User: The target is the beta-ketoacyl synthase N-terminal domain-containing protein from an unclassified Kribbella.

Target sequence: MSGLLEVHELVVLAEGYWPDVDDAGEPPALPGFVLSAFSPLAAVVAERCLGRLSERTARTGIVLVSDGDRVSAEHVRQTVAEGKRLGPLFFFQSVPNSVAGWIAARWDLRGPVVCVTDGGIDEAALLIGDGDADQVLIVQVGADQASAVIVTGGDPT

Starting minibinder: SDDREKVFDLLQELAEEAVKEKPNLEKIKKLYDELKDEVSKFRGEEPFARRAAPAIQSILQDFIGIRVVVRFWQ

Computed backbone of the complex, before any changes:
Amino acid sequence: MSGLLEVHELVVLAEGYWPDVDDAGEPPALPGFVLSAFSPLAAVVAERCLGRLSERTARTGIVLVSDGDRVSAEHVRQTVAEGKRLGPLFFFQSVPNSVAGWIAARWDLRGPVVCVTDGGIDEAALLIGDGDADQVLIVQVGADQASAVIVTGGDPT
Amino acid sequence: SDDREKVFDLLQELAEEAVKEKPNLEKIKKLYDELKDEVSKFRGEEPFARRAAPAIQSILQDFIGIRVVVRFWQ
């Protein structure tokens, strides 16, 4: 168990990973998210994590942890360098953080959504401690790996 | 023009500034504040408002590294 989990008295309820034991190649495709693997990675680990969870609540927040998406960022740089506009479809379907909304809609998570570059456990603890969420799904996305954990407060009564 | 078109124009300006080698952080802050004002004209449960916040966050996160907290309700 992570030292930050102990400091904040958070309990891990479920987790999901990519790649896992039987995984190979690319994560499963996510319809509408075709620019990069970022959103497919986030989605598959969220599904694995939430699919293992025995008791879900609508008062679940999401903390999405990443350094951004290099493929998406390069697309922005190239488009701007060419004097072109990115357009509504890019801003609303292809930016990396839009996958947090997809996860929330798919799993009926109605808590706050927060996107950070680091400090996912710290942010989850704040959401729970402030009473804004009962559980928090923490999704971390890297270049070719991702993980999700769902945490709650450690007060057993 | 259309309130939605204004948001996309501001998002484009934000992206253009953010990708510069040395972005002007005062201009970034001004564009961010203008975007928040324009998006607030839509109700929070409307699909447009729910999609605009992640777009702002992704540009700031990808290029500036600004930590952005957004409350998102279904």

Reply: All structures and effects described here are computed predictions of the interface, not measurements.

User: What do L11N, R51L and S58N do in the first round?

Reply: They are expected to reduce affinity greatly. The binder adopts a different pose, losing Leu11's contact with target Phe91, Arg51's with target Phe92, and Ser58's hydrogen bonds to target Asn97. The new Asn58 lies against target Gly101 instead. The original contacts may help hold the binder in register.

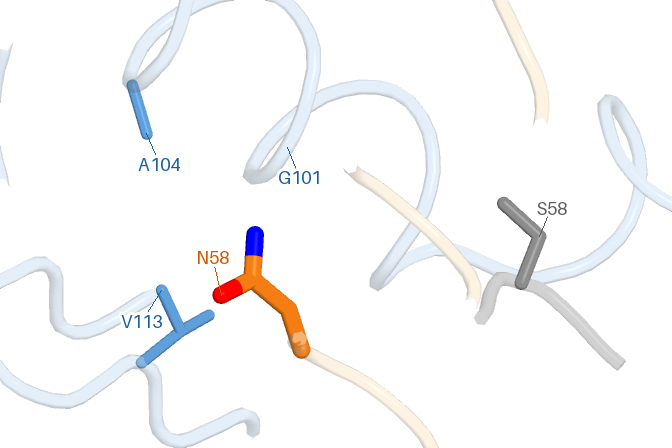
S58N near target Gly101, Ala104 and Val113, with the old binder overlaid on the new pose (old side chain gray, new orange, target blue). Each close-up shows one of several predicted models, with close polar atoms joined by dashes; the text counts only contacts that most of the models share.

User: What about D62E and V68I?

Reply: This variant is predicted to bind more weakly than the starting baseline. Binder Glu62 keeps the hydrogen bond to target Asp69's backbone and adds contact with neighboring Gly68, while binder Ile68 only grazes the surface. The cost may lie elsewhere: binder Ala55 leaves target Phe91, and binder Gln61 loses its hydrogen bond to target Asn97.

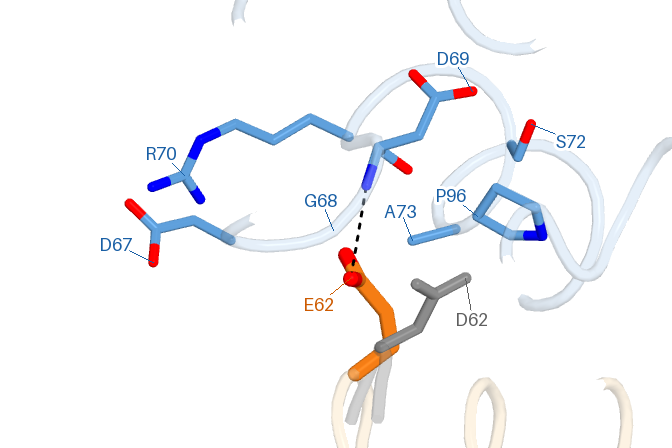
D62E beside target Gly68, Asp69 and Ala73.

User: And F48A with F72M?

Reply: The pair is predicted to be strongly deleterious, and no reliable complex emerges. Binder Phe48 normally rests on target Phe92, whereas binder Phe72 has no consistent partner. Lost aromatic packing is a plausible cause, though neither substitution is tested alone.

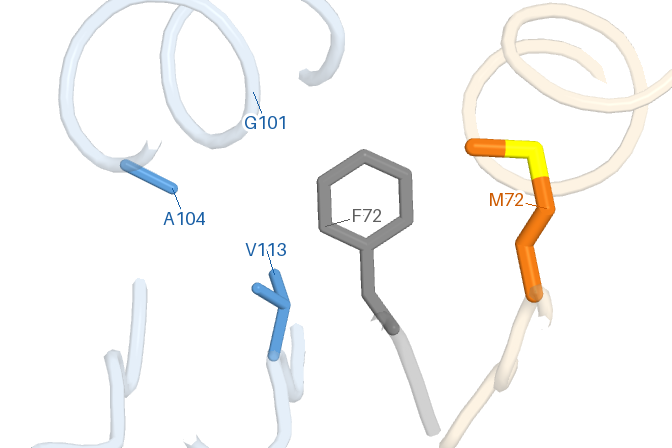
F72M overlaid on the earlier pose, near target Gly101, Ala104 and Val113.

User: How do E16V, R67N and F72L fare?

Reply: Much weaker binding is predicted. Binder Val16 still meets target Val80, and binder Leu72 gains target Val113. However, the short, neutral Asn67 gives up arginine's salt bridge to target Glu123 and its packing against Val116, which may outweigh that gain.

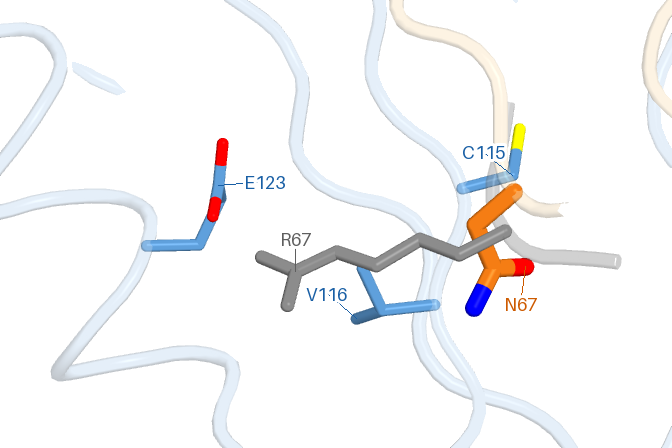
R67N with target Cys115, Val116 and Glu123.

User: What happens with D62E, R67K and Q74N?

Reply: They are expected to reduce affinity. Binder Glu62 keeps aspartate's contacts, and binder Asn74 hydrogen-bonds to target Gly111's backbone. Binder Lys67 stays positive but pairs with target Asp118, leaving Glu123 and Val116, so charge alone may not replace arginine. Binder Ala55 again loses target Phe91.

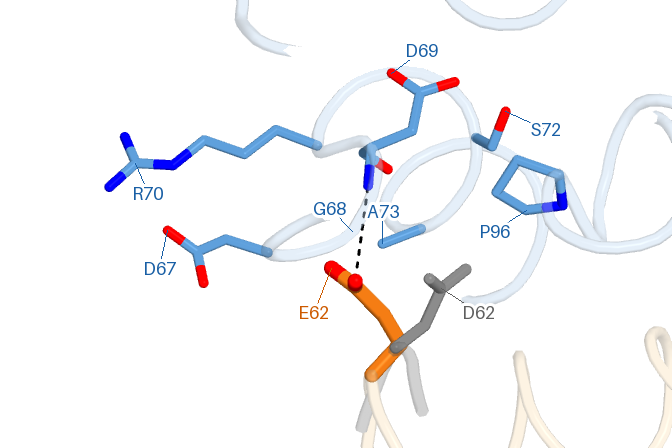
D62E among target Asp69, Ser72 and Ala73.

User: What about P54L, V69R and F72Y?

Reply: This variant is predicted to bind more tightly and becomes the baseline. Binder Arg69 trades valine's contact with target Val114 for a salt bridge to Glu123, and binder Tyr72 settles against target Val113. Binder Leu54 still meets target Asn97, and removing proline may steady its helix. Any of the three could contribute.

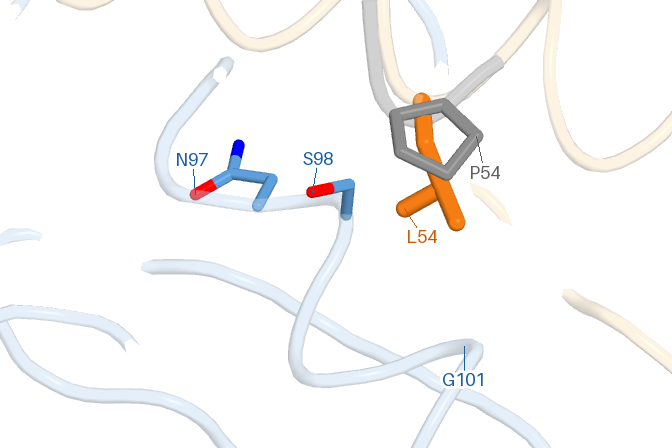
P54L beside target Asn97, Ser98 and Gly101.

User: And F8L, L54F and D62E on that baseline?

Reply: Together they are predicted to be neutral, so they are not kept. Binder Phe54 spreads from target Asn97 onto Ser98, Ala100, Gly101 and Val113. Binder Glu62 bonds to target Asp69's backbone, which the baseline aspartate hardly reaches. Binder Leu8 loses target Phe91, however, so gains and losses may cancel.

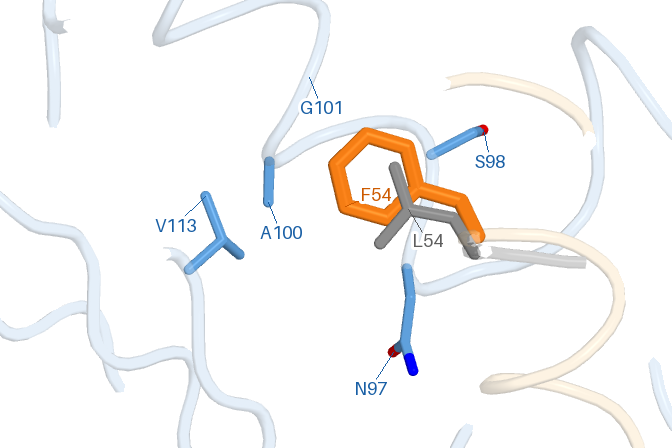
L54F with target Asn97, Ala100, Gly101 and Val113.

User: What do A55K and Q61E do?

Reply: They are expected to reduce affinity sharply, and the binder cannot be placed with confidence. Its Ala55 normally sits against target Phe91, where a long, charged lysine probably fits poorly. Glutamate could also disturb binder Gln61's hydrogen bond to target Asn97.

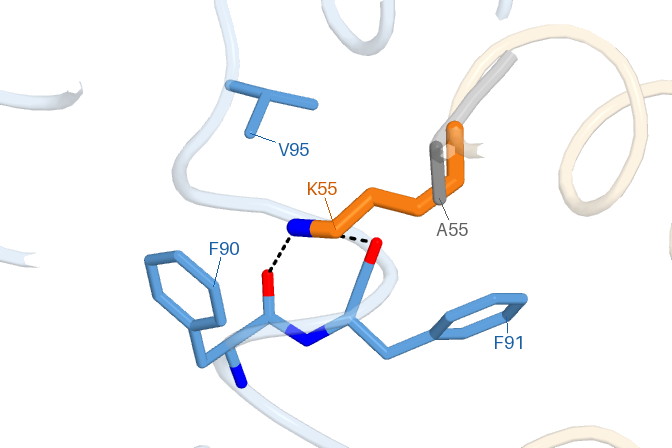
A55K near target Phe90, Phe91 and Val95.

User: How about V19T, F48W and A52S?

Reply: These substitutions are predicted to be deleterious. Binder Thr19 only brushes target Val76, Arg77 and Val80, where valine packs, suggesting a preference for a nonpolar side chain. Binder Trp48 and Ser52 both retain target Phe92, so the contacts say little about their effects.

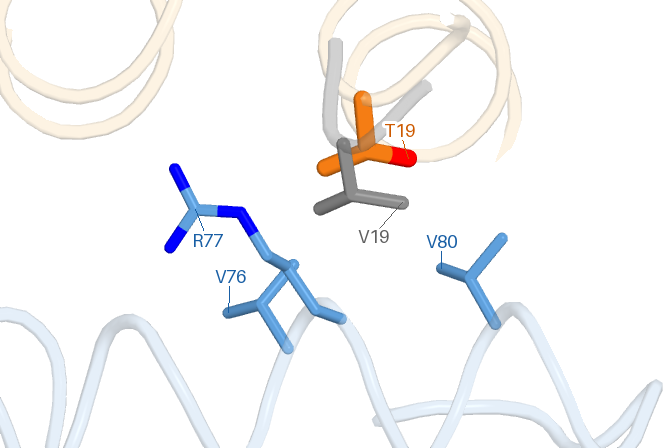
V19T with target Val76, Arg77 and Val80.

User: What comes of L54F, F63M and R69K?

Reply: The design is predicted to bind far more weakly. Binder Phe54 broadens its packing, Met63 keeps phenylalanine's partners, and Lys69 retains the salt bridge to target Glu123, so local contacts do not explain the drop. Elsewhere, binder Phe8 loses target Phe91, and binder Gln61 its bond to target Asn97.

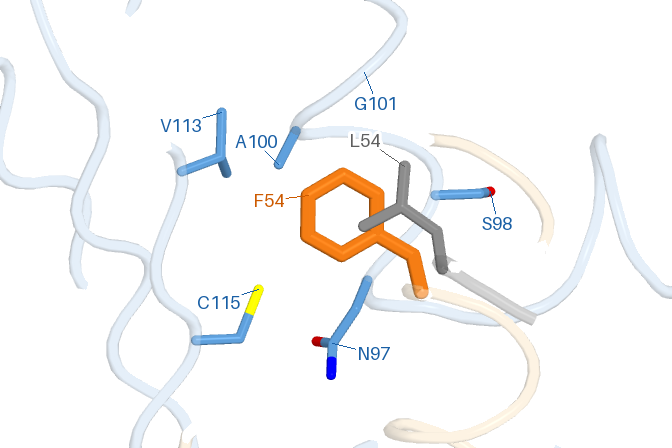
L54F among target Asn97, Ala100, Val113 and Cys115.

User: And R51N with D62E?

Reply: The pair is expected to enhance affinity and joins the baseline. Binder Asn51 preserves contact with target Phe92. The longer Glu62 reaches target Ala73 and hydrogen-bonds to Asp69's backbone. That may help, but D62E also appears in neutral and deleterious rounds, never alone, so its own contribution is uncertain.

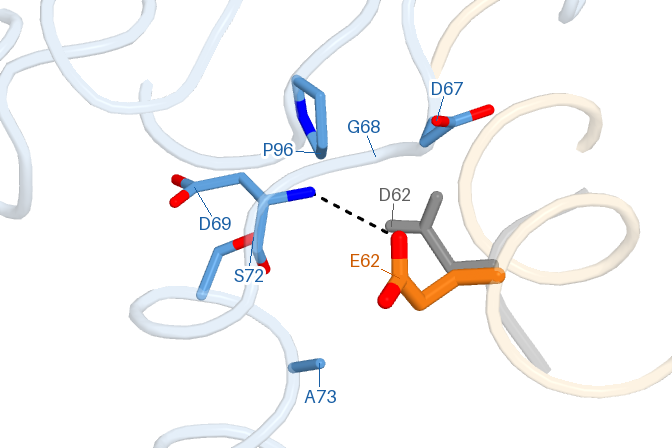
D62E near target Gly68, Asp69 and Ala73.

User: What about R50Y and W73P?

Reply: Affinity is expected to stay about the same, and the baseline stands. Binder Tyr50 adds packing against target Ala104, while binder Pro73 gives up tryptophan's contacts with target Pro112 and Asp132. One change may offset the other.

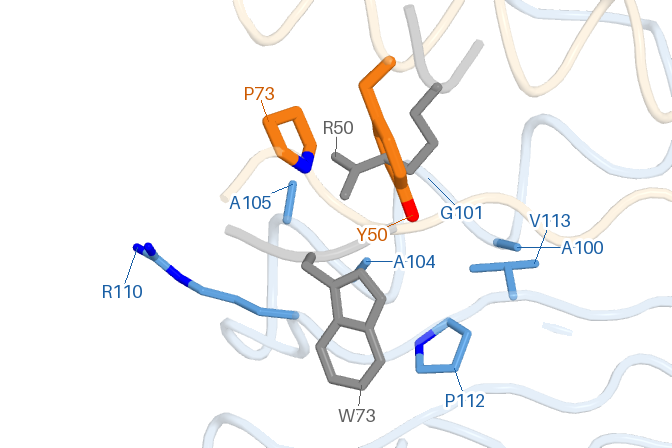
R50Y and W73P with target Gly101, Ala104, Arg110 and Pro112.

User: How do E16D, F63M and R69M compare?

Reply: This variant is predicted to bind more weakly. Each substituted binder residue loses something: the shorter Asp16 scarcely reaches target Val80, Met63 drops target Arg77, and the uncharged Met69 touches target Val114 but cannot form the salt bridge to Glu123.

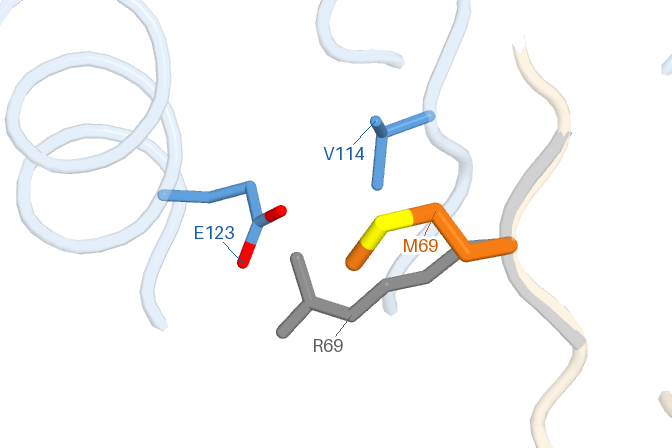
R69M beside target Val114 and Glu123.

User: And L54I, Q61N and F63I?

Reply: A large reduction in affinity is expected. Binder Ile54 keeps target Asn97 and binder Asn61 bonds to target Cys115's backbone, but binder Ile63 loses target Arg77. The binder's Gln12 and Gln57 also lose hydrogen bonds. Isoleucine and asparagine suit helices less well than leucine and glutamine, which may add to the cost.

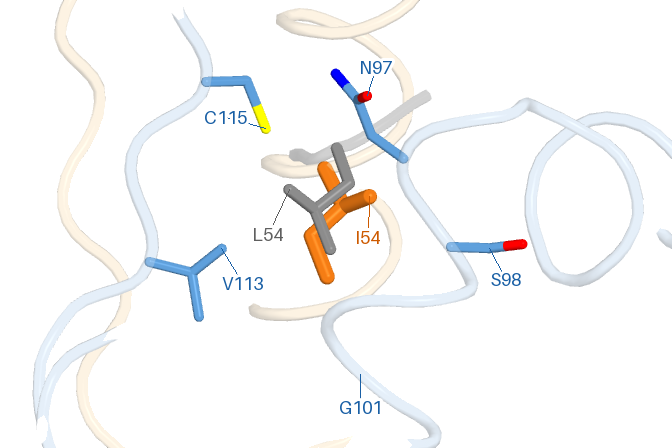
L54I near target Asn97, Ser98 and Val113.

User: What do Q12E, A55E and S58D do?

Reply: They are predicted to be highly deleterious, leaving no trustworthy binding arrangement. In the baseline, binder Gln12 hydrogen-bonds to the backbone of target Lys84 and Leu86, binder Ala55 meets target Phe91, and binder Ser58 bonds to target Asn97. Carboxylates cannot donate hydrogen bonds and are costly to bury, which probably makes them unsuitable here.

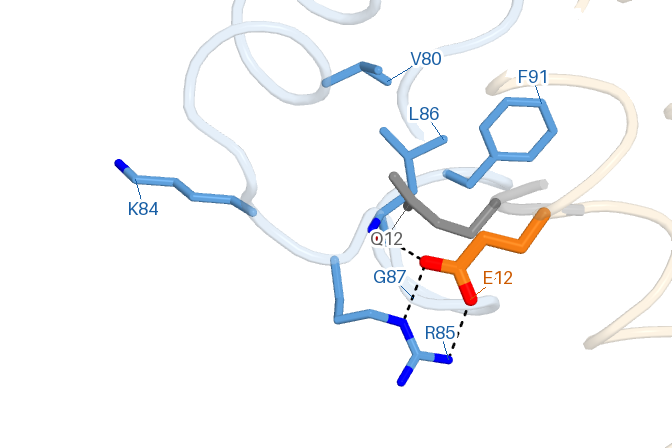
Q12E with target Lys84, Arg85 and Leu86.

User: What about Q61H, V68I and R71Y?

Reply: The set is predicted to be beneficial and is carried forward. Binder His61 packs against target Cys115 and Val116, which glutamine only skims. Binder Tyr71 keeps target Pro112 and replaces the salt bridge to Asp132 with packing and a hydrogen bond. Binder Ile68 makes little contact, so the two rings seem the likelier contributors, though neither is isolated.

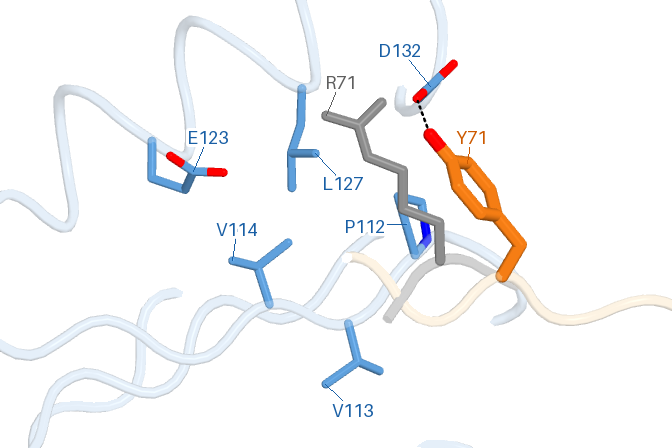
R71Y near target Pro112, Leu127 and Asp132.

User: Which design is best overall?

Reply: The one combining R51N, P54L, Q61H, D62E, V68I, V69R, R71Y and F72Y. It has a confidently modelled interface and is predicted to bind far more tightly than the start.

Final sequence: SDDREKVFDLLQELAEEAVKEKPNLEKIKKLYDELKDEVSKFRGEEPFARNAALAIQSILHEFIGIRIRVYYWQ

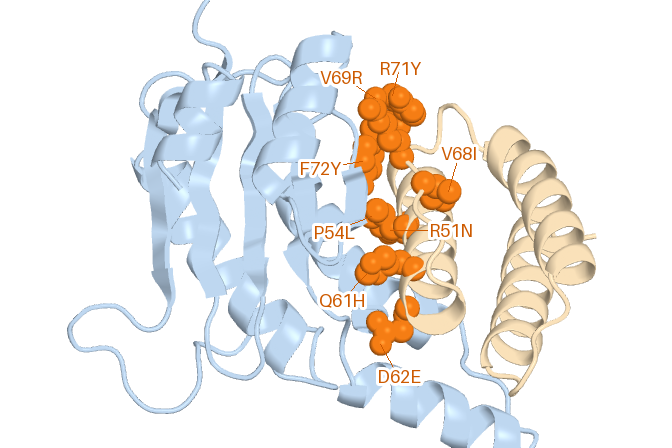
The final complex, with the target pale blue, the binder pale orange and substituted side chains as orange spheres.

User: What does this target want from a binder?

Reply: With the caution that every round combines substitutions, the predictions favor three features.

The first is nonpolar packing. Binder Phe8, Leu11, Phe48, Ile59 and the small Ala52 and Ala55 cover target Phe91 and Phe92, while binder Val19 and Phe63 meet the target helix from Ala73 to Val80.

The second is well-placed hydrogen bonding: neutral binder Gln12 to the backbone of target Lys84 and Leu86, binder Gln57 and Ser58 to target Asn97, and binder Glu62 to target Asp69's backbone.

The third is a match to the target's strand at Val113 to Val116 and the nearby acids. Binder Leu54 and His61 pack along that strand, binder Arg67 pairs with target Glu123, binder Arg69 with target Asp130 and Asp132, and binder Tyr71 also bonds to that Asp132.

The predictions disfavor combinations that put charge at binder positions 55 or 58, make 11 or 19 polar, remove the rings at 48 or 63, or replace the arginines at 67 or 69.